The target, a FrmR-family DNA-binding transcriptional regulator from Actinomycetota (possibly one domain of it): MSGTTKGDLFLRLRRIEGQIRGISKMVEEDRYCPEILDQVSAATRALERVALAILDDHVSHCVVEAVKLGGEEQEAKLREASTAIARLVRT

The starting design, an 80-residue minibinder: NSNGIISFELLLEAIKRFLKLVLKLVSDGKFDKSAIKKIYEIEKDQFDKLIEDNDSESVDQDIIEELEEILEEFEEIINS

The predicted pose of the binder on its target:
Amino acid sequence: MSGTTKGDLFLRLRRIEGQIRGISKMVEEDRYCPEILDQVSAATRALERVALAILDDHVSHCVVEAVKLGGEEQEAKLREASTAIARLVRT
Amino acid sequence: NSNGIISFELLLEAIKRFLKLVLKLVSDGKFDKSAIKKIYEIEKDQFDKLIEDNDSESVDQDIIEELEEILEEFEEIINS
Repeated sequence: MSGTTKGDLFLRLRRIEGQIRGISKMVEEDRYCPEILDQVSAATRALERVALAILDDHVSHCVVEAVKLGGEEQEAKLREASTAIARLVRT
Repeated sequence: NSNGIISFELLLEAIKRFLKLVLKLVSDGKFDKSAIKKIYEIEKDQFDKLIEDNDSESVDQDIIEELEEILEEFEEIINS
């Protein structure tokens, strides 16, 4: 994982930690449930974007490494990227 | 649960970004045609299944259109 990508992900994850702590506080305070659900939904969407960023970094790495290979090794490396994408489809 | 962790639209975007990067490098002769053909077959099948199993009208149509164009470019390279 590149240093720039790692830094961006760390910042996003820190923000999500804050969102989750905020949700915990809303539950403790017995806030109106639809308001809590809105915040849960926002945190879920934020995690989805983190998952995409991680996947994109891994896929880009696979493609760049495949350039250095040939034959069956190149095919296998590109298939590694396809497999990573397929794993998110099945989960 | 068709989405798992990532939404249908974001999965399409992931496929698009992958294939677009591969296409960008194909013109430089970086990939064997047999590798390109295999990846096309896998991703075309995955794209078709995602479209079949989900509401394609629910996503940004530009993503779908770009993916279809990319897949056509792959076909041209494979069949050239």

The site was a largely helical face of the target, where hydrophobic residues such as Leu52, Val59, Val63, Leu78, Ile85 and Val89 lay among polar ones such as Glu48, Asp56, Gln74 and Ser82. The binder covered it with two helices, the loop between them and its N-terminal loop. All structures here were computed, and every gain, loss or lack of change is likewise an estimate, with nothing measured.

The first design, Glu43→Tyr, was strongly disfavored by the calculation. Glu43, on the binder's second helix, had hydrogen-bonded to the target's Ser82, and with tyrosine no reliable complex emerged. A rigid ring may fit poorly there, though the missing structure left that untested.

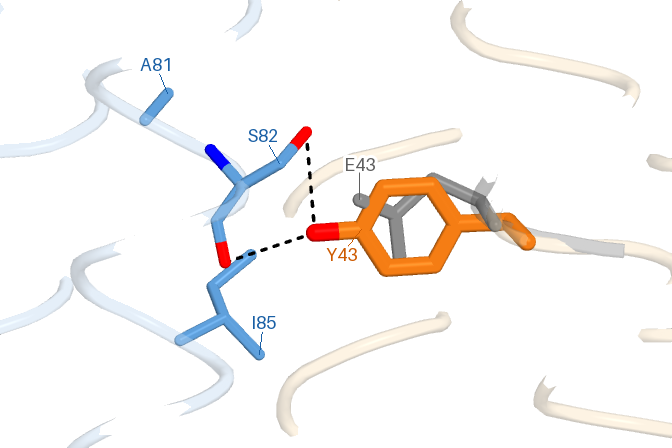
Glu43→Tyr near the target's Ala81, Ser82 and Ile85, with the old side chain gray, the new one orange and target residues blue. Throughout, dashed lines are the polar contacts of just the one model drawn; only those that persist from model to model count as bonds in the text.

Asn3→Leu/Leu11→Tyr/Phe31→Ser/Asp32→Leu was far inferior to the start by the score, and could not be placed with confidence. The binder's Leu11 had lain against the target's Leu88 and Val89. In the connecting loop, Phe31 had covered the target's Ala66, Val67, Gln74 and Leu78, while Asp32 hydrogen-bonded to Gly71 and Gln74. Disturbing both ends of the interface was a plausible cause, but no one substitution could be blamed.

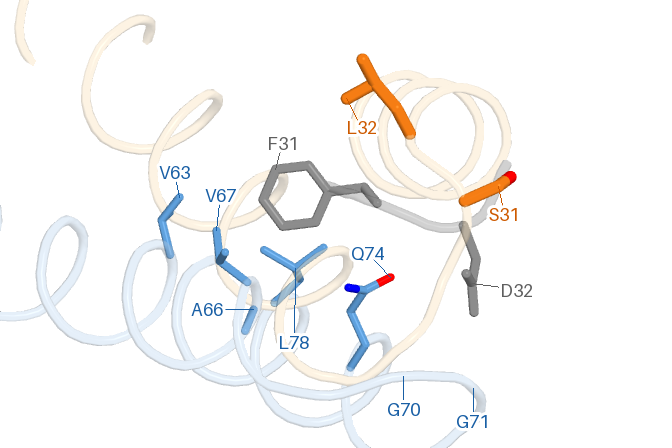
Phe31→Ser and Asp32→Leu, laid onto the earlier pose, near the target's Val67, Gly71, Gln74 and Leu78.

Ser34→Lys was predicted to be neutral. The serine, early in the second helix, had only grazed the target's Glu75, and lysine found no lasting partner despite the opposite charge nearby.

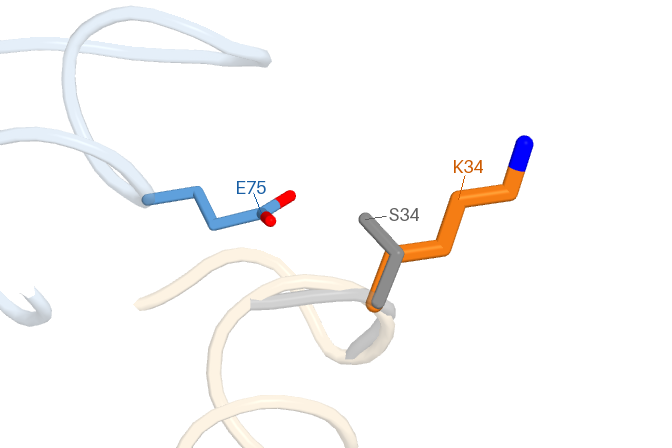
Ser34→Lys beside the target's Glu75.

The calculation disfavored Ala14→Ile/Lys30→Leu/Phe31→Val/Leu50→Val. Ile14 reached the target's Leu52, Leu55 and Ile85 more fully than alanine had. Leu30 kept the lysine's contacts, including a backbone hydrogen bond to the target's Gln74, and Val50 still met Val89. Val31, however, lost the target's Ala66 and Val67, and the binder's Asp32 lost its bond to Gly71. The shrunken loop side chain was a likely, though not isolated, cause.

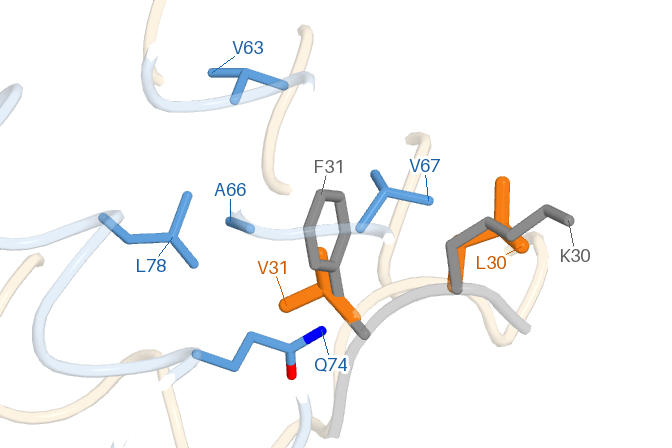
Phe31→Val and Lys30→Leu with the target's Ala66, Val67, Gln74 and Leu78.

Leu10→Ile was superior by the score and became the best design so far. On the first helix, leucine had rested on the target's Glu48, and isoleucine touched Leu52 as well. The binder's Glu13 and Arg17 also settled onto Leu52, and its Ser7 gained a hydrogen bond to Glu48. Moving the branch closer to the backbone apparently seated this end of the helix better. The following designs carried Ile10.

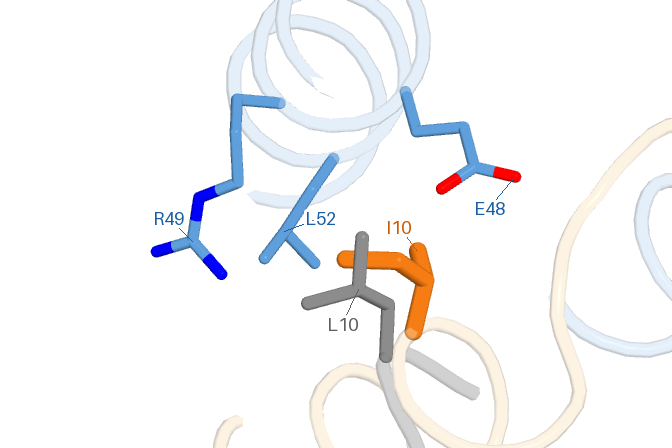
Leu10→Ile with the target's Glu48, Arg49 and Leu52.

Asn3→Ser/Ile5→Leu/Arg17→Asn/Phe18→Asn was predicted to be highly deleterious. The N-terminal positions had been marginal, whereas the other two lay mid-interface on the first helix. Asn17 replaced a salt bridge to the target's Asp56 with a hydrogen bond and no longer reached Leu52. Phe18 had spanned the target's Val59, Val63, Ala81, Ser82 and Ile85, of which asparagine retained only Val59 and Ile85. A small amide probably served this mostly nonpolar patch poorly.

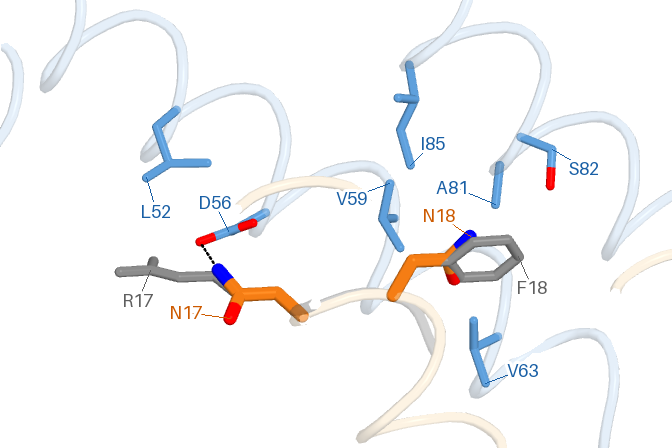
Arg17→Asn and Phe18→Asn with the target's Leu52, Asp56, Val59, Val63 and Ile85.

Ile5→Leu/Phe31→Met/Asp32→His/Ala35→Phe fell far below the best design so far by the score, with no trustworthy pose. It exchanged the ring at binder position 31, removed the aspartate that bonded to the target's Gly71, and put a large side chain where Ala35 had met the target's Glu75. Crowding around the loop was possible but could not be confirmed.

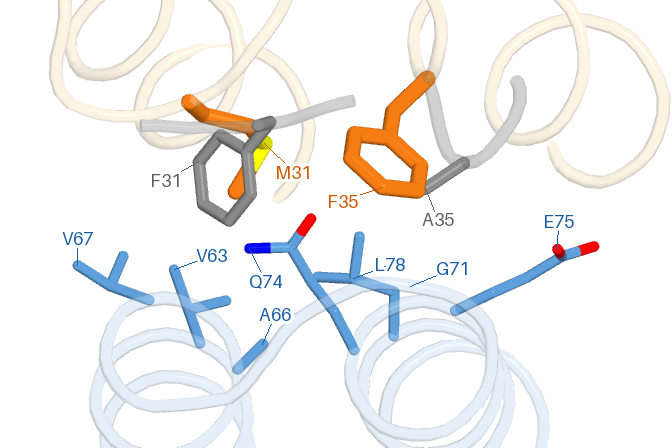
Phe31→Met and Ala35→Phe near the target's Val67, Gln74, Glu75 and Leu78.

Asn3→Leu/Phe18→Ser/Leu25→Gln/Glu43→Arg was heavily disfavored by the calculation. Arg43 preserved the hydrogen bond to the target's Ser82 and added packing there and on Ile85, while Gln25 met Val67. Ser18, though, hardly reached the target's Val59 and Ile85, and the binder's Leu21 and Val22 both came off Val63. The new peripheral contacts seemingly could not pay for an emptied center.

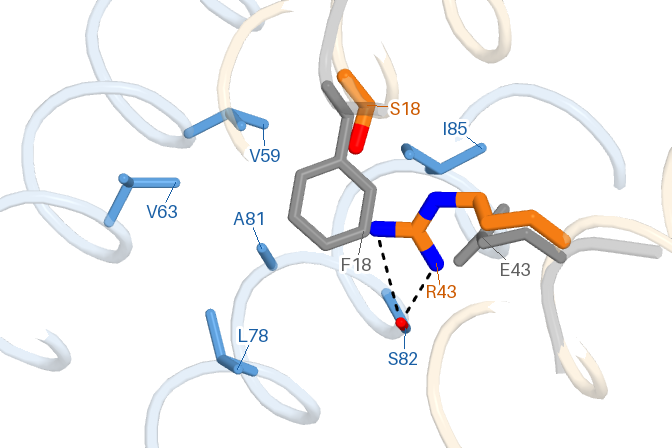
Phe18→Ser and Glu43→Arg with the target's Val59, Val63, Ser82 and Ile85.

Leu11→Tyr, now on its own, was predicted to be deleterious. The tyrosine kept the target's Val89 but traded Leu88 for Ile85. Elsewhere, the binder's Ser7 lost its hydrogen bond to Glu48 and its Arg17 lost the salt bridge to Asp56, suggesting that the ring had nudged the first helix out of position.

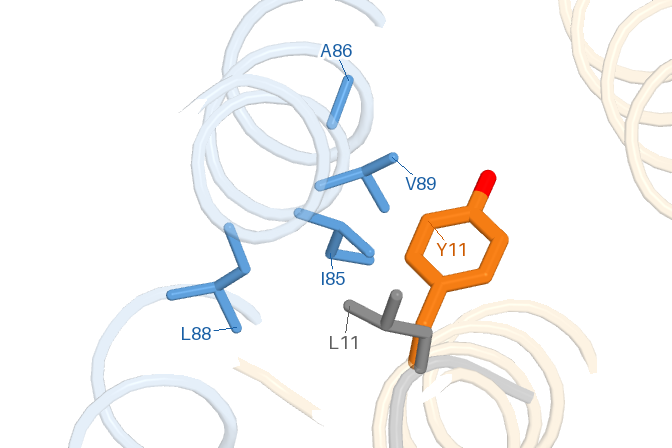
Leu11→Tyr with the target's Ile85, Leu88 and Val89.

By the score, Ile6→Met/Leu11→Phe/Ala14→Ser/Leu25→Val was greatly inferior. Phe11 made the same trade as tyrosine, and the same polar links to the target's Glu48 and Asp56 disappeared. Met6 also gave up the isoleucine's contact with the target's Leu88, so both binder side chains that had packed there were off it. Ser14 touched the target's Ile85, and position 25 stayed peripheral.

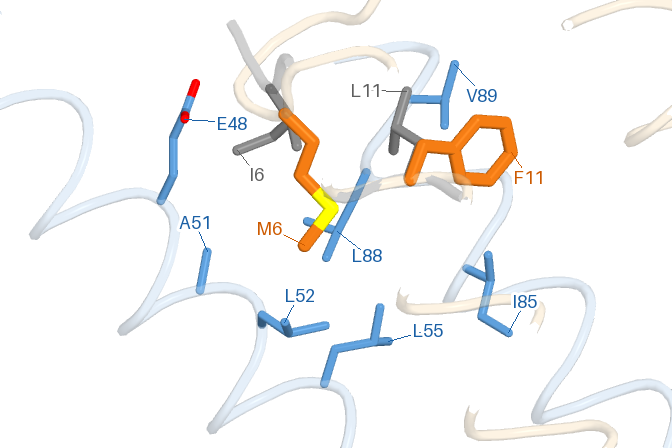
Ile6→Met and Leu11→Phe with the target's Glu48, Ile85, Leu88 and Val89.

Ala35→Ser left the score essentially unchanged and was not kept. Serine held the contact with the target's Glu75 and added packing and a hydrogen bond with Gln74. At this polar edge, the new bond may merely have replaced one to water.

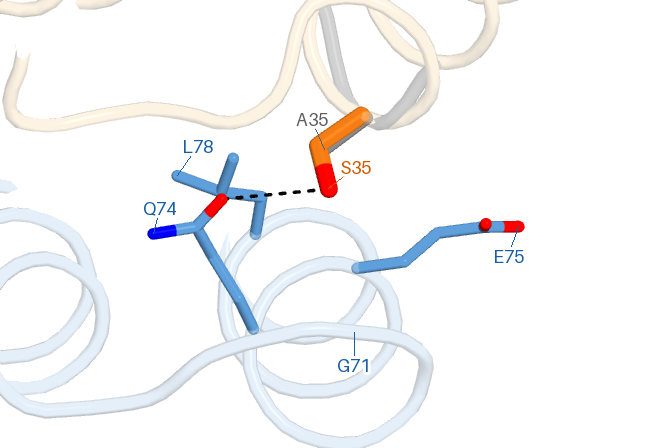
Ala35→Ser with the target's Gln74 and Glu75.

Phe18→Met was disfavored by the calculation. Methionine still lay on the target's Val59, Ala81 and Ile85 but missed Val63 and Ser82, and the binder's Ser7 and Ile10 lost their hold on Glu48. This single substitution suggested that hydrophobicity alone was not enough, and that the breadth of the ring mattered.

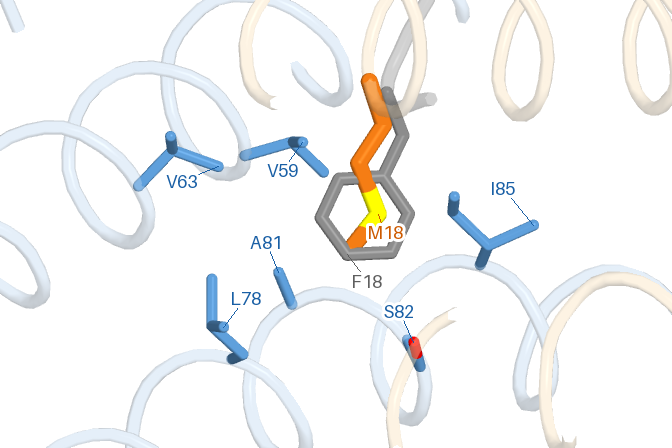
Phe18→Met with the target's Val59, Val63, Ala81, Ser82 and Ile85.

Leu11→Lys/Asp32→Ser/Ile39→Val/Gln46→Phe was predicted to be beneficial and became the best design so far. On the second helix, Gln46 had only brushed the target's Ile85, Ala86 and Val89, whereas phenylalanine packed against them. Lys11 kept the leucine's contacts with the target's Leu88 and Val89 and added a hydrogen bond to the Val89 backbone, as suits a long nonpolar stem with a polar tip. Ser32 lost the bond to the target's Gly71 but kept the backbone bond to Gln74, and Val39 stayed on Leu78 while releasing Arg79. Better coverage around Val89 was the likeliest explanation, although the credit could not be divided. All four substitutions were carried forward.

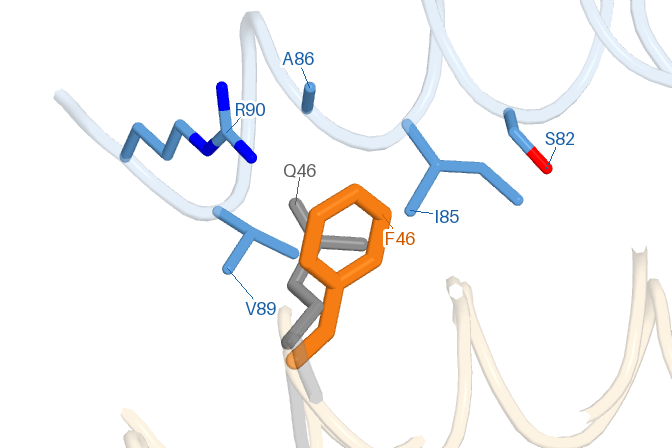
Gln46→Phe with the target's Ile85, Ala86 and Val89.

Asn3→Ser/Glu13→Phe/Ala14→Ile/Glu43→Trp was predicted to be severely deleterious, and gave no dependable binding pose. It added bulk where the binder's Glu13 and Ala14 faced the target's Leu52, and again put a ring in place of the glutamate bonded to Ser82. That echoed Glu43→Tyr, without proving tryptophan responsible.

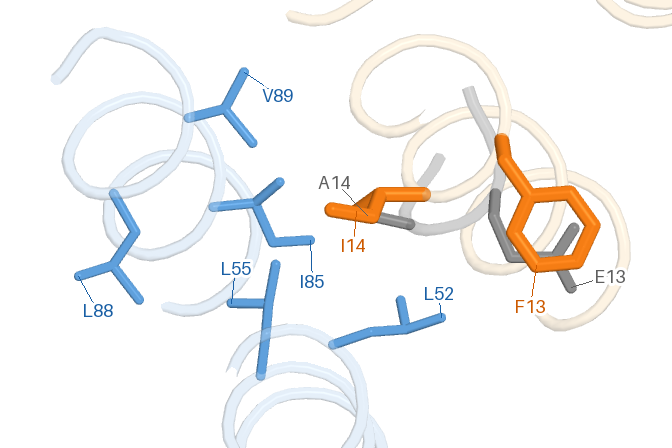
Glu13→Phe and Ala14→Ile near the target's Leu52, Leu55 and Ile85.

Ala35→Ser, repeated in the new background, was predicted to be neutral. The alanine now rested on the target's Gln74, and serine added a hydrogen bond to it, once more without evident benefit.

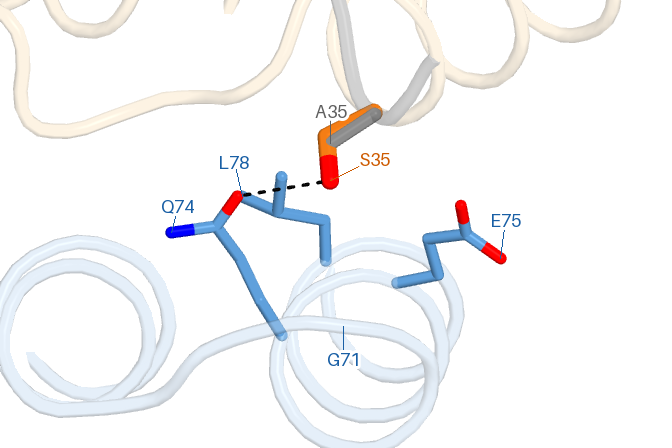
Ala35→Ser near the target's Gln74, Glu75 and Leu78.

Lys11→Gln/Glu13→Lys/Ala35→Leu/Ile42→Thr was inferior by the score. Gln11 hydrogen-bonded to the target's backbone at Leu88 and Val89 but stopped packing on Leu88, and Thr42 largely withdrew from Ser82. Lys13 stayed on the target's Leu52, and Leu35 spread onto Glu75 and Leu78. Meanwhile, the binder's Arg17, Ser32 and Ser34 lost their polar links to Asp56, Gln74 and Glu75, respectively, leaving several possible causes.

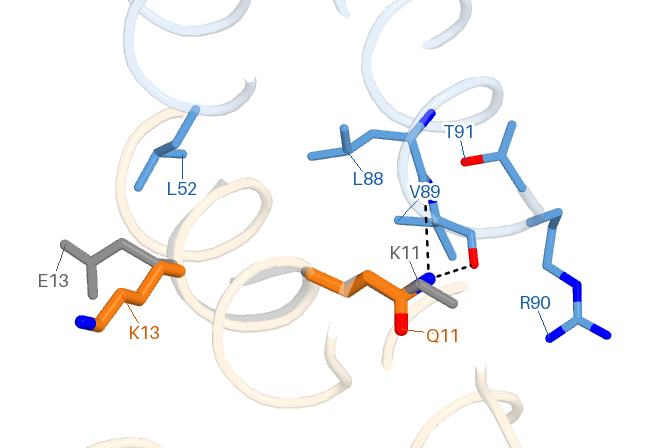
Lys11→Gln and Glu13→Lys with the target's Leu52, Leu88 and Val89.

The calculation strongly disfavored Lys11→His. Histidine still touched the target's Val89 but lost both the Leu88 packing and the backbone hydrogen bond, and the binder's Ile15 slipped off Val89. A short, rigid ring presumably could not combine the two jobs that lysine had done.

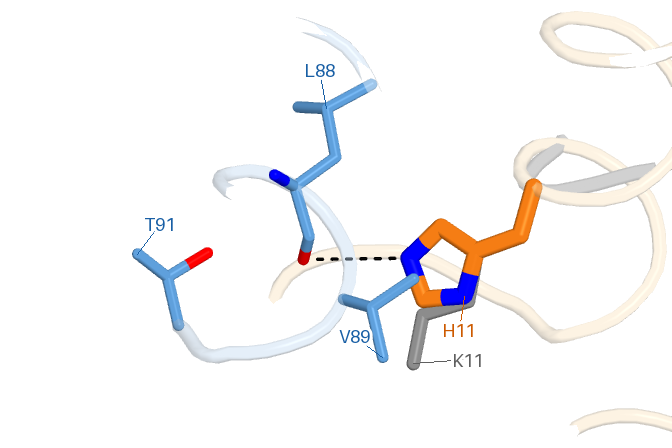
Lys11→His with the target's Leu88, Val89 and Thr91.

Asn3→Phe made no appreciable difference to the score. In the binder's N-terminal loop, asparagine had been only just within reach of the target's Thr91, and phenylalanine formed no stable contact.

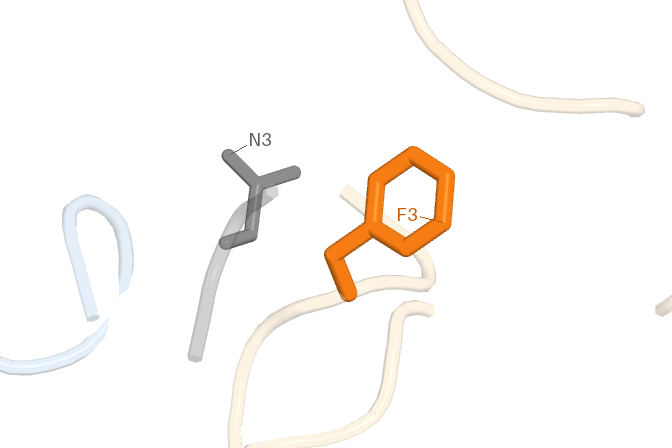
Asn3→Phe, with the old binder laid onto the new pose and no target residue near enough to draw.

The best design overall therefore carried Leu10→Ile/Leu11→Lys/Asp32→Ser/Ile39→Val/Gln46→Phe. It was far superior to the start by the score, with a confidently predicted interface.

Its sequence: NSNGIISFEIKLEAIKRFLKLVLKLVSDGKFSKSAIKKVYEIEKDFFDKLIEDNDSESVDQDIIEELEEILEEFEEIINS

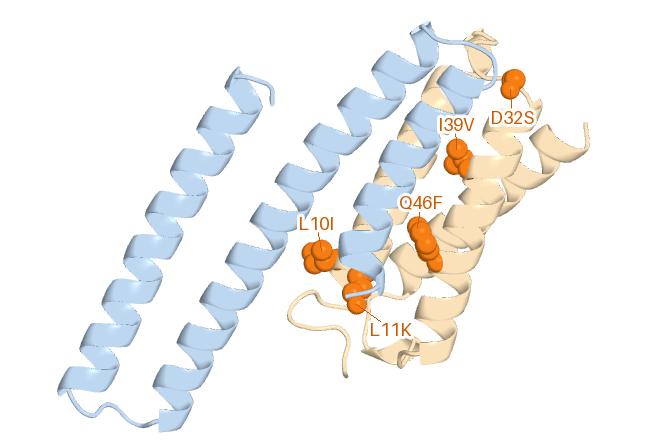
The whole final complex, with the target pale blue, the binder pale orange and side chains that differ from the start as orange spheres.

For this target, the predictions favored broad nonpolar side chains over its hydrophobic patches. Phenylalanine at binder position 18, across the target's Val59, Val63, Ala81 and Ile85, had direct support from a single substitution. The case for Phe31 over the target's Ala66, Val67 and Leu78, and for Phe46 over Ile85, Ala86 and Val89, rested on combined changes. Binder position 10 preferred isoleucine to leucine against the target's Glu48 and Leu52. Position 11 suited a flexible chain able to pack on both Leu88 and Val89, with lysine also reaching the target's backbone.

Around that core, the favored design kept polar links from the binder's Ser7, Arg17 and Glu43 to the target's Glu48, Asp56 and Ser82, and from the loop backbone to Gln74. The calculations argued against rings at binder positions 11 and 43, and against smaller or polar replacements for Phe18 and probably Phe31. The single substitutions tried at the binder's edge, at positions 3, 34 and 35, offered no predicted gain, even when they added a hydrogen bond.